The target is a cupin domain-containing protein.

Target sequence: MKIIKSESVSPFDNPHKVKAQKLLERDDISVNLITLEKGEGLKLHKTPVDVLFFILSGEGIVEIGEEKEKVKEGDLIESPANIPHRLENTGDKTFKFLVLKLKTAGGKDA

Starting minibinder sequence: QSEEELEELYYAAFHAAFDLMADMNRDRQQSGDEEDAEEDARDTKEISEIIDRIDDNKDNPRILQRLIEELLRLIRRIREKRRRRRSQ

Co-folded model of the target and the binder:
Amino acid sequence: MKIIKSESVSPFDNPHKVKAQKLLERDDISVNLITLEKGEGLKLHKTPVDVLFFILSGEGIVEIGEEKEKVKEGDLIESPANIPHRLENTGDKTFKFLVLKLKTAGGKDA
Amino acid sequence: QSEEELEELYYAAFHAAFDLMADMNRDRQQSGDEEDAEEDARDTKEISEIIDRIDDNKDNPRILQRLIEELLRLIRRIREKRRRRRSQ
């Protein structure tokens, strides 16, 4: 059993300019923890794999393609590969969520 | 360059920058080579600065295109340097 304690994971600099921690990086899945202060967001971007967002705390908006919805703690959001998406903290509290990138079948050296 | 073509170039550059910055951070945490870690930190900062200039110029297509192309050249240069490092 391996436990990854998020408080022990150093943030990395990223093009979104927000607090991002890479909790897990595997060939089949990656897991980032994103922490947005009031008014911060993930900029509009594409990811070439399917993504899940899971809201850990706070509230905000998610925009995927032309769809825009409010989201809050406990919500799971599917974000299809290659569709532009963004997220924004629209609340007064810190908006935290996981970003799970669902890679194609992993991990063999070719 | 159409607005759509520039937007697609931006998405590609942004994704490449994200992946490279994440890779450099992971490798710094796993590597014991302080010289490599310092180089990766400088390269990360350079990427970040171009991203800031891109953000400041979203409404100027000619400047935006030049900055995106500059970012792509920087990413290519950094990836080549890192490949050479691993082959030593």

Every structure and outcome here is a computed prediction, and none is a laboratory measurement.

## Round 1: positions 15 and 51

Problem: What happens when the binder changes H to D at position 15, in helix 1, and I to L at position 51, in helix 2?

Solution: The modelled interaction gets stronger, and this becomes the working design. H15 rested against target P48, whereas D15 only grazes K46, T47, P48 and K101. Binder D19 gains a salt bridge to K101, and L51 keeps target P15 but leaves K17. An acid plausibly suits the lysines near position 15, though neither change is tested alone.

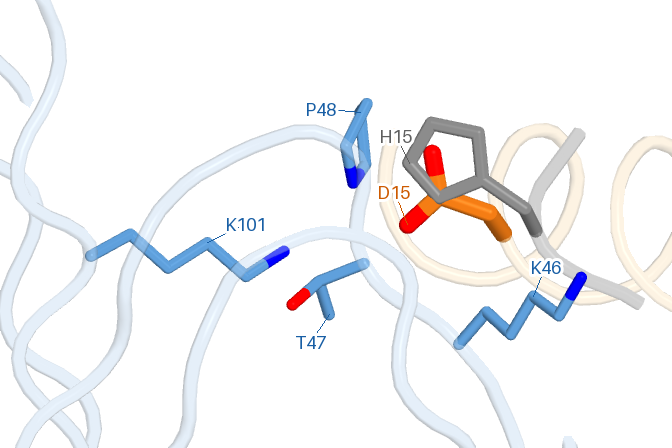
H to D at position 15, with the old side chain gray, the new one orange, and target K46, T47, P48 and K101 blue. Here and below, any dashes link polar atoms that lie close in one sampled model; some don't hold up in repeat predictions, and the text doesn't count them.

## Round 2: positions 18, 19, 51 and 52

Problem: How does the binder fare with F to E at position 18, D to N at 19, L to H at 51 and D to E at 52?

Solution: The predicted interaction is much weaker, so the working design stands. F18 nestled among target F12, N14, P15, H16 and N32, but E18 reaches only P15. N19 loses the salt bridge to K101, while the helix 2 positions keep their partners. Putting a charge where a hydrophobic ring sat is probably part of the cost.

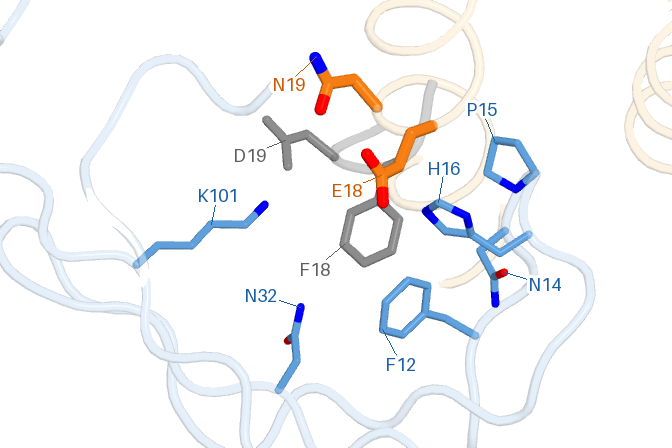
F to E at position 18 and D to N at 19, with target F12, N14, P15, H16, N32 and K101.

## Round 3: positions 11, 15, 51 and 55

Problem: What follows from Y to R at binder position 11, D to E at 15, L to F at 51 and D to L at 55?

Solution: The modelled interaction weakens sharply, and the changes are dropped. The binder cannot be placed reliably, so its new contacts are unknown. R11 may be repelled by target K46, which Y11 lay against, and leucine cannot reproduce the salt bridge from D55 to target K43.

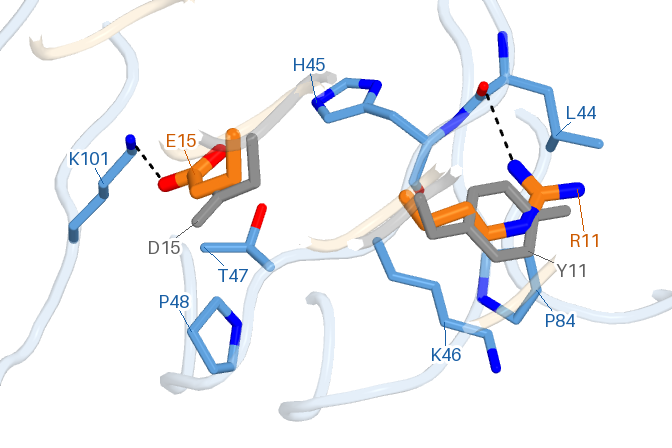
Y to R at position 11 and D to E at 15, with target L44 through P48, P84 and K101.

## Round 4: positions 11 and 22

Problem: What do Y to W at position 11 and A to G at position 22 do in the binder's first helix?

Solution: They weaken the modelled interaction and are set aside. W11 keeps the tyrosine's contacts with target H45, K46 and P84 and adds L44. G22 only skims target F12, where alanine sat snugly, and binder T44 leaves target D13. Yet binder D23 gains a salt bridge to K22, so the contacts do not clearly explain the decline.

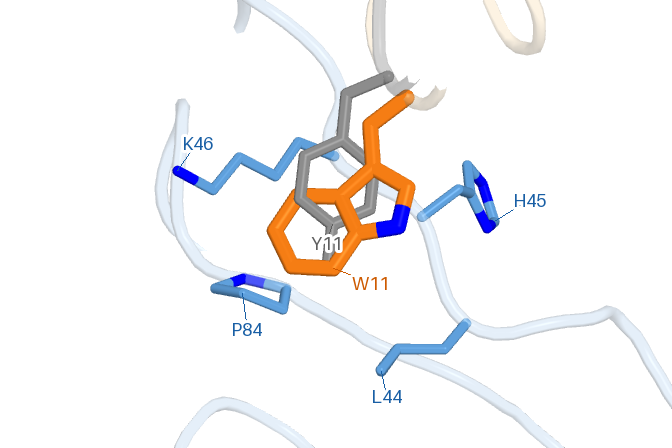
Y to W at position 11, beside target L44, H45, K46 and P84.

## Round 5: positions 7, 8, 11 and 22

Problem: How does the binder respond to E to Q at position 7, E to D at 8, Y to L at 11 and A to G at 22?

Solution: The predicted interaction strengthens, and all four changes carry forward. Like the tyrosine, L11 meets target H45 and P84, but it adds L44 and a backbone-to-backbone hydrogen bond with K46. D8 keeps the K46 salt bridge, Q7 has no lasting partner, and G22 again loosens contact with target F12. Binder D15 now lies against H45 and K46 and hydrogen-bonds to T47, suggesting that the smaller leucine lets the helix settle closer.

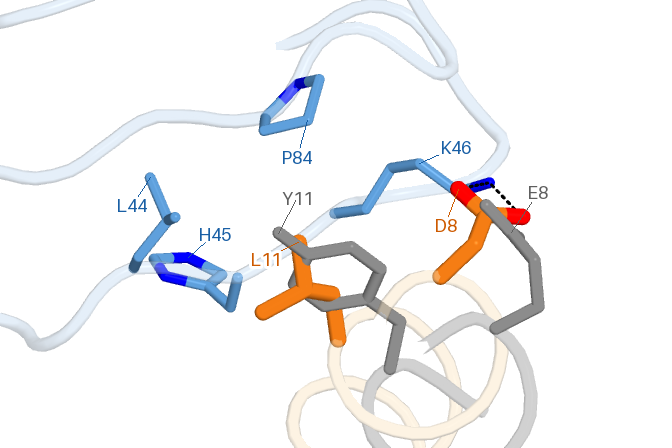
Y to L at position 11 and E to D at 8, beside target L44, H45, K46 and P84.

## Round 6: positions 14 and 26

Problem: What is the effect of F to M at position 14 and R to M at position 26, both in binder helix 1?

Solution: The modelled interaction gets stronger, and both join the working design. R26 leaned only on target E25, whereas M26 spans K22, L24 and E25. M14 merely brushes target P15 and H45, giving up the ring's firmer contact with P15, H16 and K43, but binder F18 now reaches I34. Methionine at 26 may suit the nonpolar surface of L24 and the K22 stem.

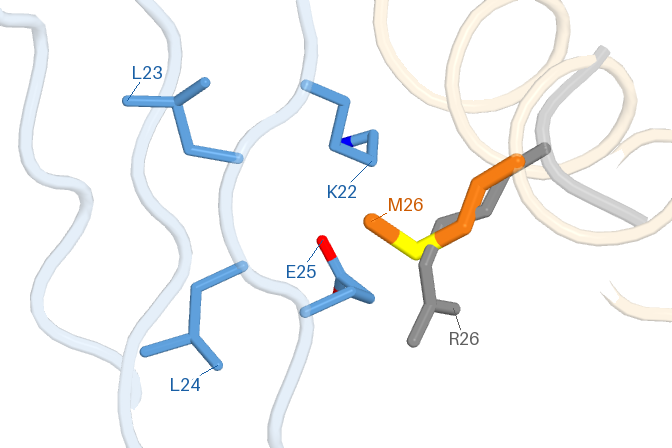
R to M at position 26, with target K22, L23, L24 and E25.

## Round 7: positions 11, 14, 25 and 51

Problem: What if the binder takes L to K at position 11, M to W at 14, N to R at 25 and L to K at 51?

Solution: A far weaker modelled interaction results, and nothing is kept. No dependable arrangement of the complex emerges. The leucines had covered target L44, P84 and P15, and N25 had hydrogen-bonded to S10. Replacing them with positive charges probably fits poorly on this lysine-rich face.

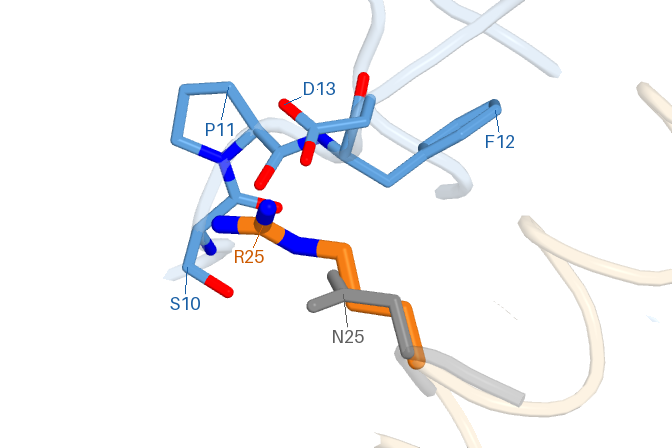
N to R at position 25, overlaid on the working design's pose, with target S10, P11, F12 and D13.

## Round 8: positions 12 and 28

Problem: Where do A to S at position 12 and R to A at position 28 leave the binder?

Solution: The predicted interaction is about the same, and the working design stays. Alanine and serine alike only graze target K46, and position 28 has no stable contact either way, so little seems to be at stake.

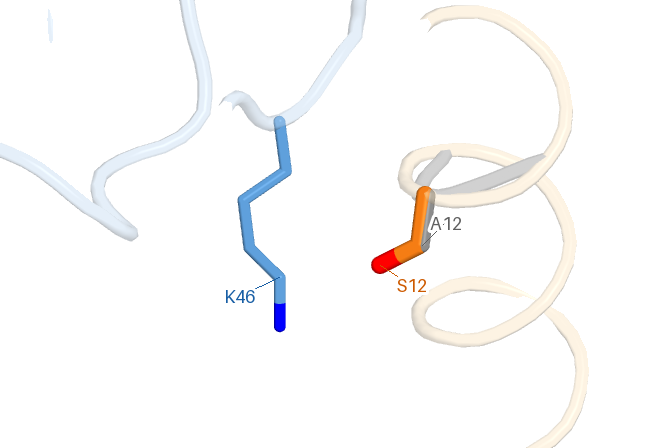
A to S at position 12, near target K46.

## Round 9: positions 19 and 23

Problem: What comes of D to P at position 19 and D to N at position 23, midway along binder helix 1?

Solution: The modelled interaction becomes much weaker, so both aspartates remain. D19 formed a salt bridge with target K101, and D23 with K22, while their replacements make only glancing contact. Proline also lacks the backbone NH used in helical hydrogen bonding, so it may distort the helix.

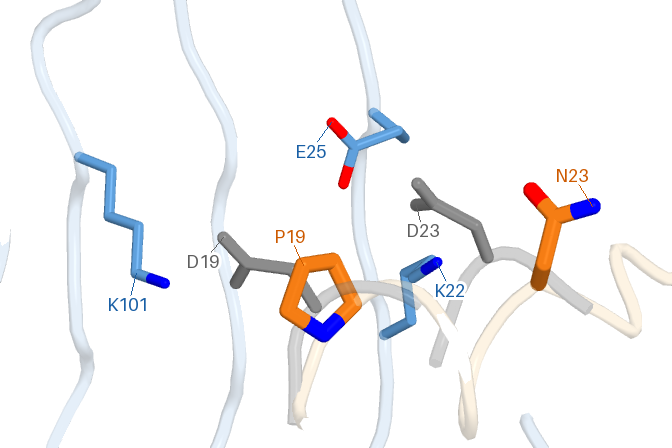
D to P at position 19 and D to N at 23, with target K22, E25 and K101.

## Round 10: positions 25 and 69

Problem: How do N to G at position 25 and E to R at position 69, in helix 3, affect the binder?

Solution: The modelled interaction holds roughly steady, and neither is adopted. G25 loses the hydrogen bonds to target S10 and most contact with F12, while position 69 stays off the interface. Those bonds may be worth little, or new contacts from binder M14 and M21 to target P15 may compensate.

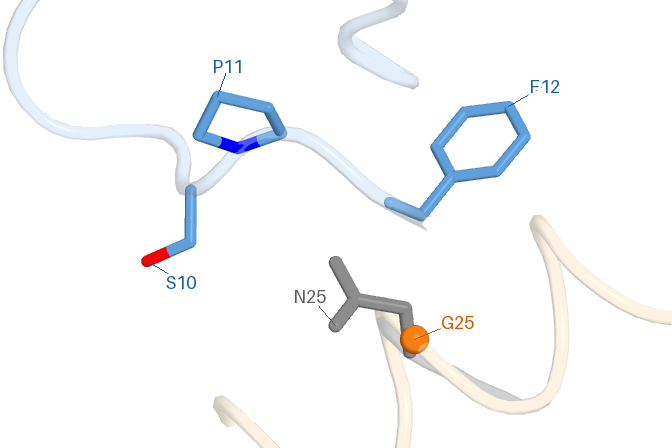
N to G at position 25, beside target S10, P11 and F12.

## Round 11: positions 39 and 58

Problem: What about E to D at position 39, in binder helix 2, with K to E at position 58, in a loop?

Solution: Predicted strength hardly moves, and the working design is retained. Neither position engages the target steadily before or after, which probably explains why even a charge reversal is tolerated.

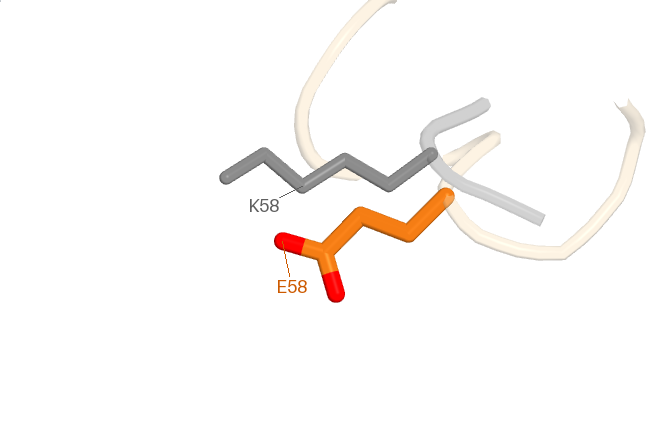
K to E at position 58, with no target residue near enough to draw.

## Round 12: positions 8, 11, 23 and 51

Problem: What happens with D to N at binder position 8, L to I at 11, D to T at 23 and L to I at 51?

Solution: The modelled interaction gets weaker, and the set is discarded. Both isoleucines preserve the leucines' contacts, but N8 and T23 give up the salt bridges to target K46 and K22. The lost charge pairing is the likelier cause.

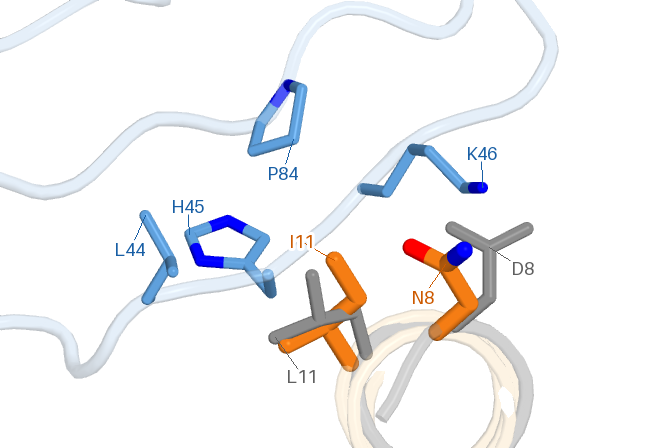
L to I at position 11 and D to N at 8, with target L44, H45, K46 and P84.

## Round 13: positions 10, 11, 15 and 55

Problem: How does the binder do with Y to M at position 10, L to I at 11, D to N at 15 and D to E at 55?

Solution: Its predicted interaction is far weaker, and none of these is kept. D15 fitted against target H45, K46 and T47 and formed a salt bridge with K101. N15 just rests on T47 and hydrogen-bonds to K101. I11 and E55 keep the earlier partners and position 10 still has none, which points toward the missing charge at 15 without proving it.

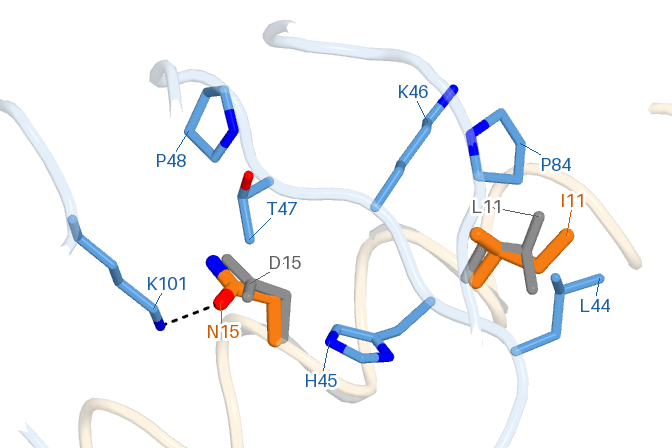
L to I at position 11 and D to N at 15, with target L44 through P48, P84 and K101.

## Round 14: positions 12 and 86

Problem: What results from pairing A to S at binder position 12 with R to A at position 86, in helix 3?

Solution: The modelled interaction is essentially unchanged, so the working design continues. S12, like alanine, only brushes target K46, and position 86 lies outside the interface in both forms.

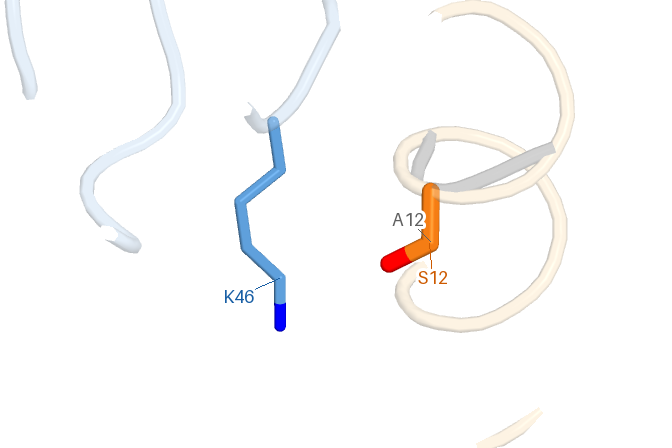
A to S at position 12, shown with target K46.

## Round 15: positions 11, 18, 26 and 51

Problem: What do L to N at position 11, F to Y at 18, M to I at 26 and L to K at 51 mean for the binder?

Solution: They greatly weaken the modelled interaction and are not retained. The binder's placement becomes too uncertain to read contacts. All four original side chains made nonpolar contacts, including with target L44, F12, L24 and P15, so added polarity at 11, 18 and 51 is a plausible cause.

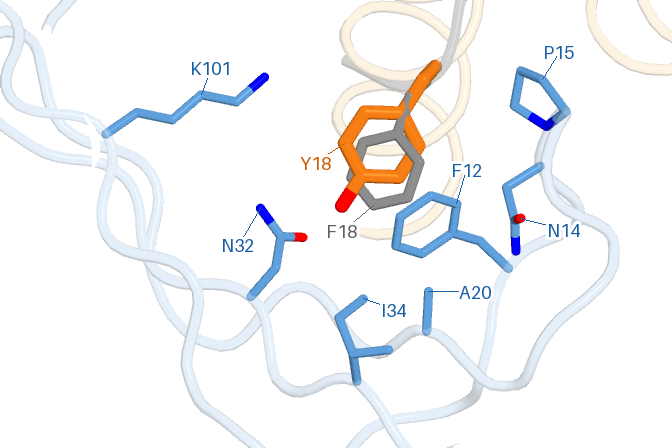
F to Y at position 18, overlaid on the working design's pose, with target F12, N14, P15, A20, N32, I34 and K101.

## Round 16: positions 8, 17, 19 and 29

Problem: What follows when binder helix 1 takes D to N at position 8, A to M at 17, D to N at 19 and Q to R at 29?

Solution: The predicted interaction weakens steeply, and the changes are left behind. N8 loses the salt bridge to target K46, and N19 holds K101 by a hydrogen bond instead of a salt bridge. M17 firms up contact with target P15, and R29 trades a hydrogen bond with S10 for one with the K22 backbone. These apparently cannot offset the lost acids.

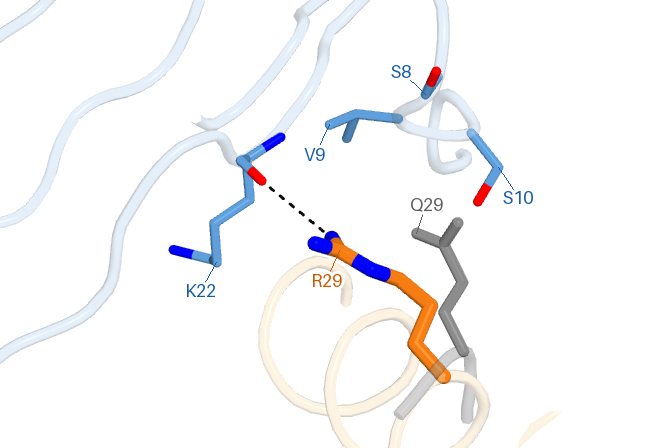
Q to R at position 29, with target S8, V9, S10 and K22.

## What the target wants

The best design combines rounds 1, 5 and 6, and its modelled interaction is far stronger than the starting design's, with a confidently predicted interface.

Final sequence: QSEEELQDLYLAAMDAAFDLMGDMNMDRQQSGDEEDAEEDARDTKEISEILDRIDDNKDNPRILQRLIEELLRLIRRIREKRRRRRSQ

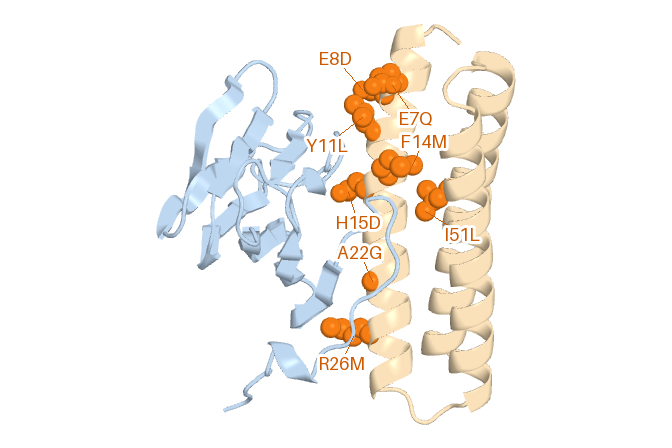
The final complex, with the target pale blue, the binder pale orange and side chains that differ from the start as orange spheres.

The predictions favor acids facing the target's lysines. In helix 1, binder D8 pairs with K46, D15 and D19 with K101, and D23 with K22. In helix 2, D52 pairs with K17 and D55 with K43.

Between these charges they favor hydrophobic side chains: leucine at 11 against target L44, H45 and P84, phenylalanine at 18 among F12, P15 and I34, methionine at 26 over L24, and leucine at 51 on P15. Binder N25 and Q29 hydrogen-bond to target S10, although N25 appears dispensable.

The predictions argue against neutralizing the interface acids of helix 1, putting proline in that helix, or placing charged or polar residues at 11, 18 or 51. Because every round combines changes, each position's preference remains an inference.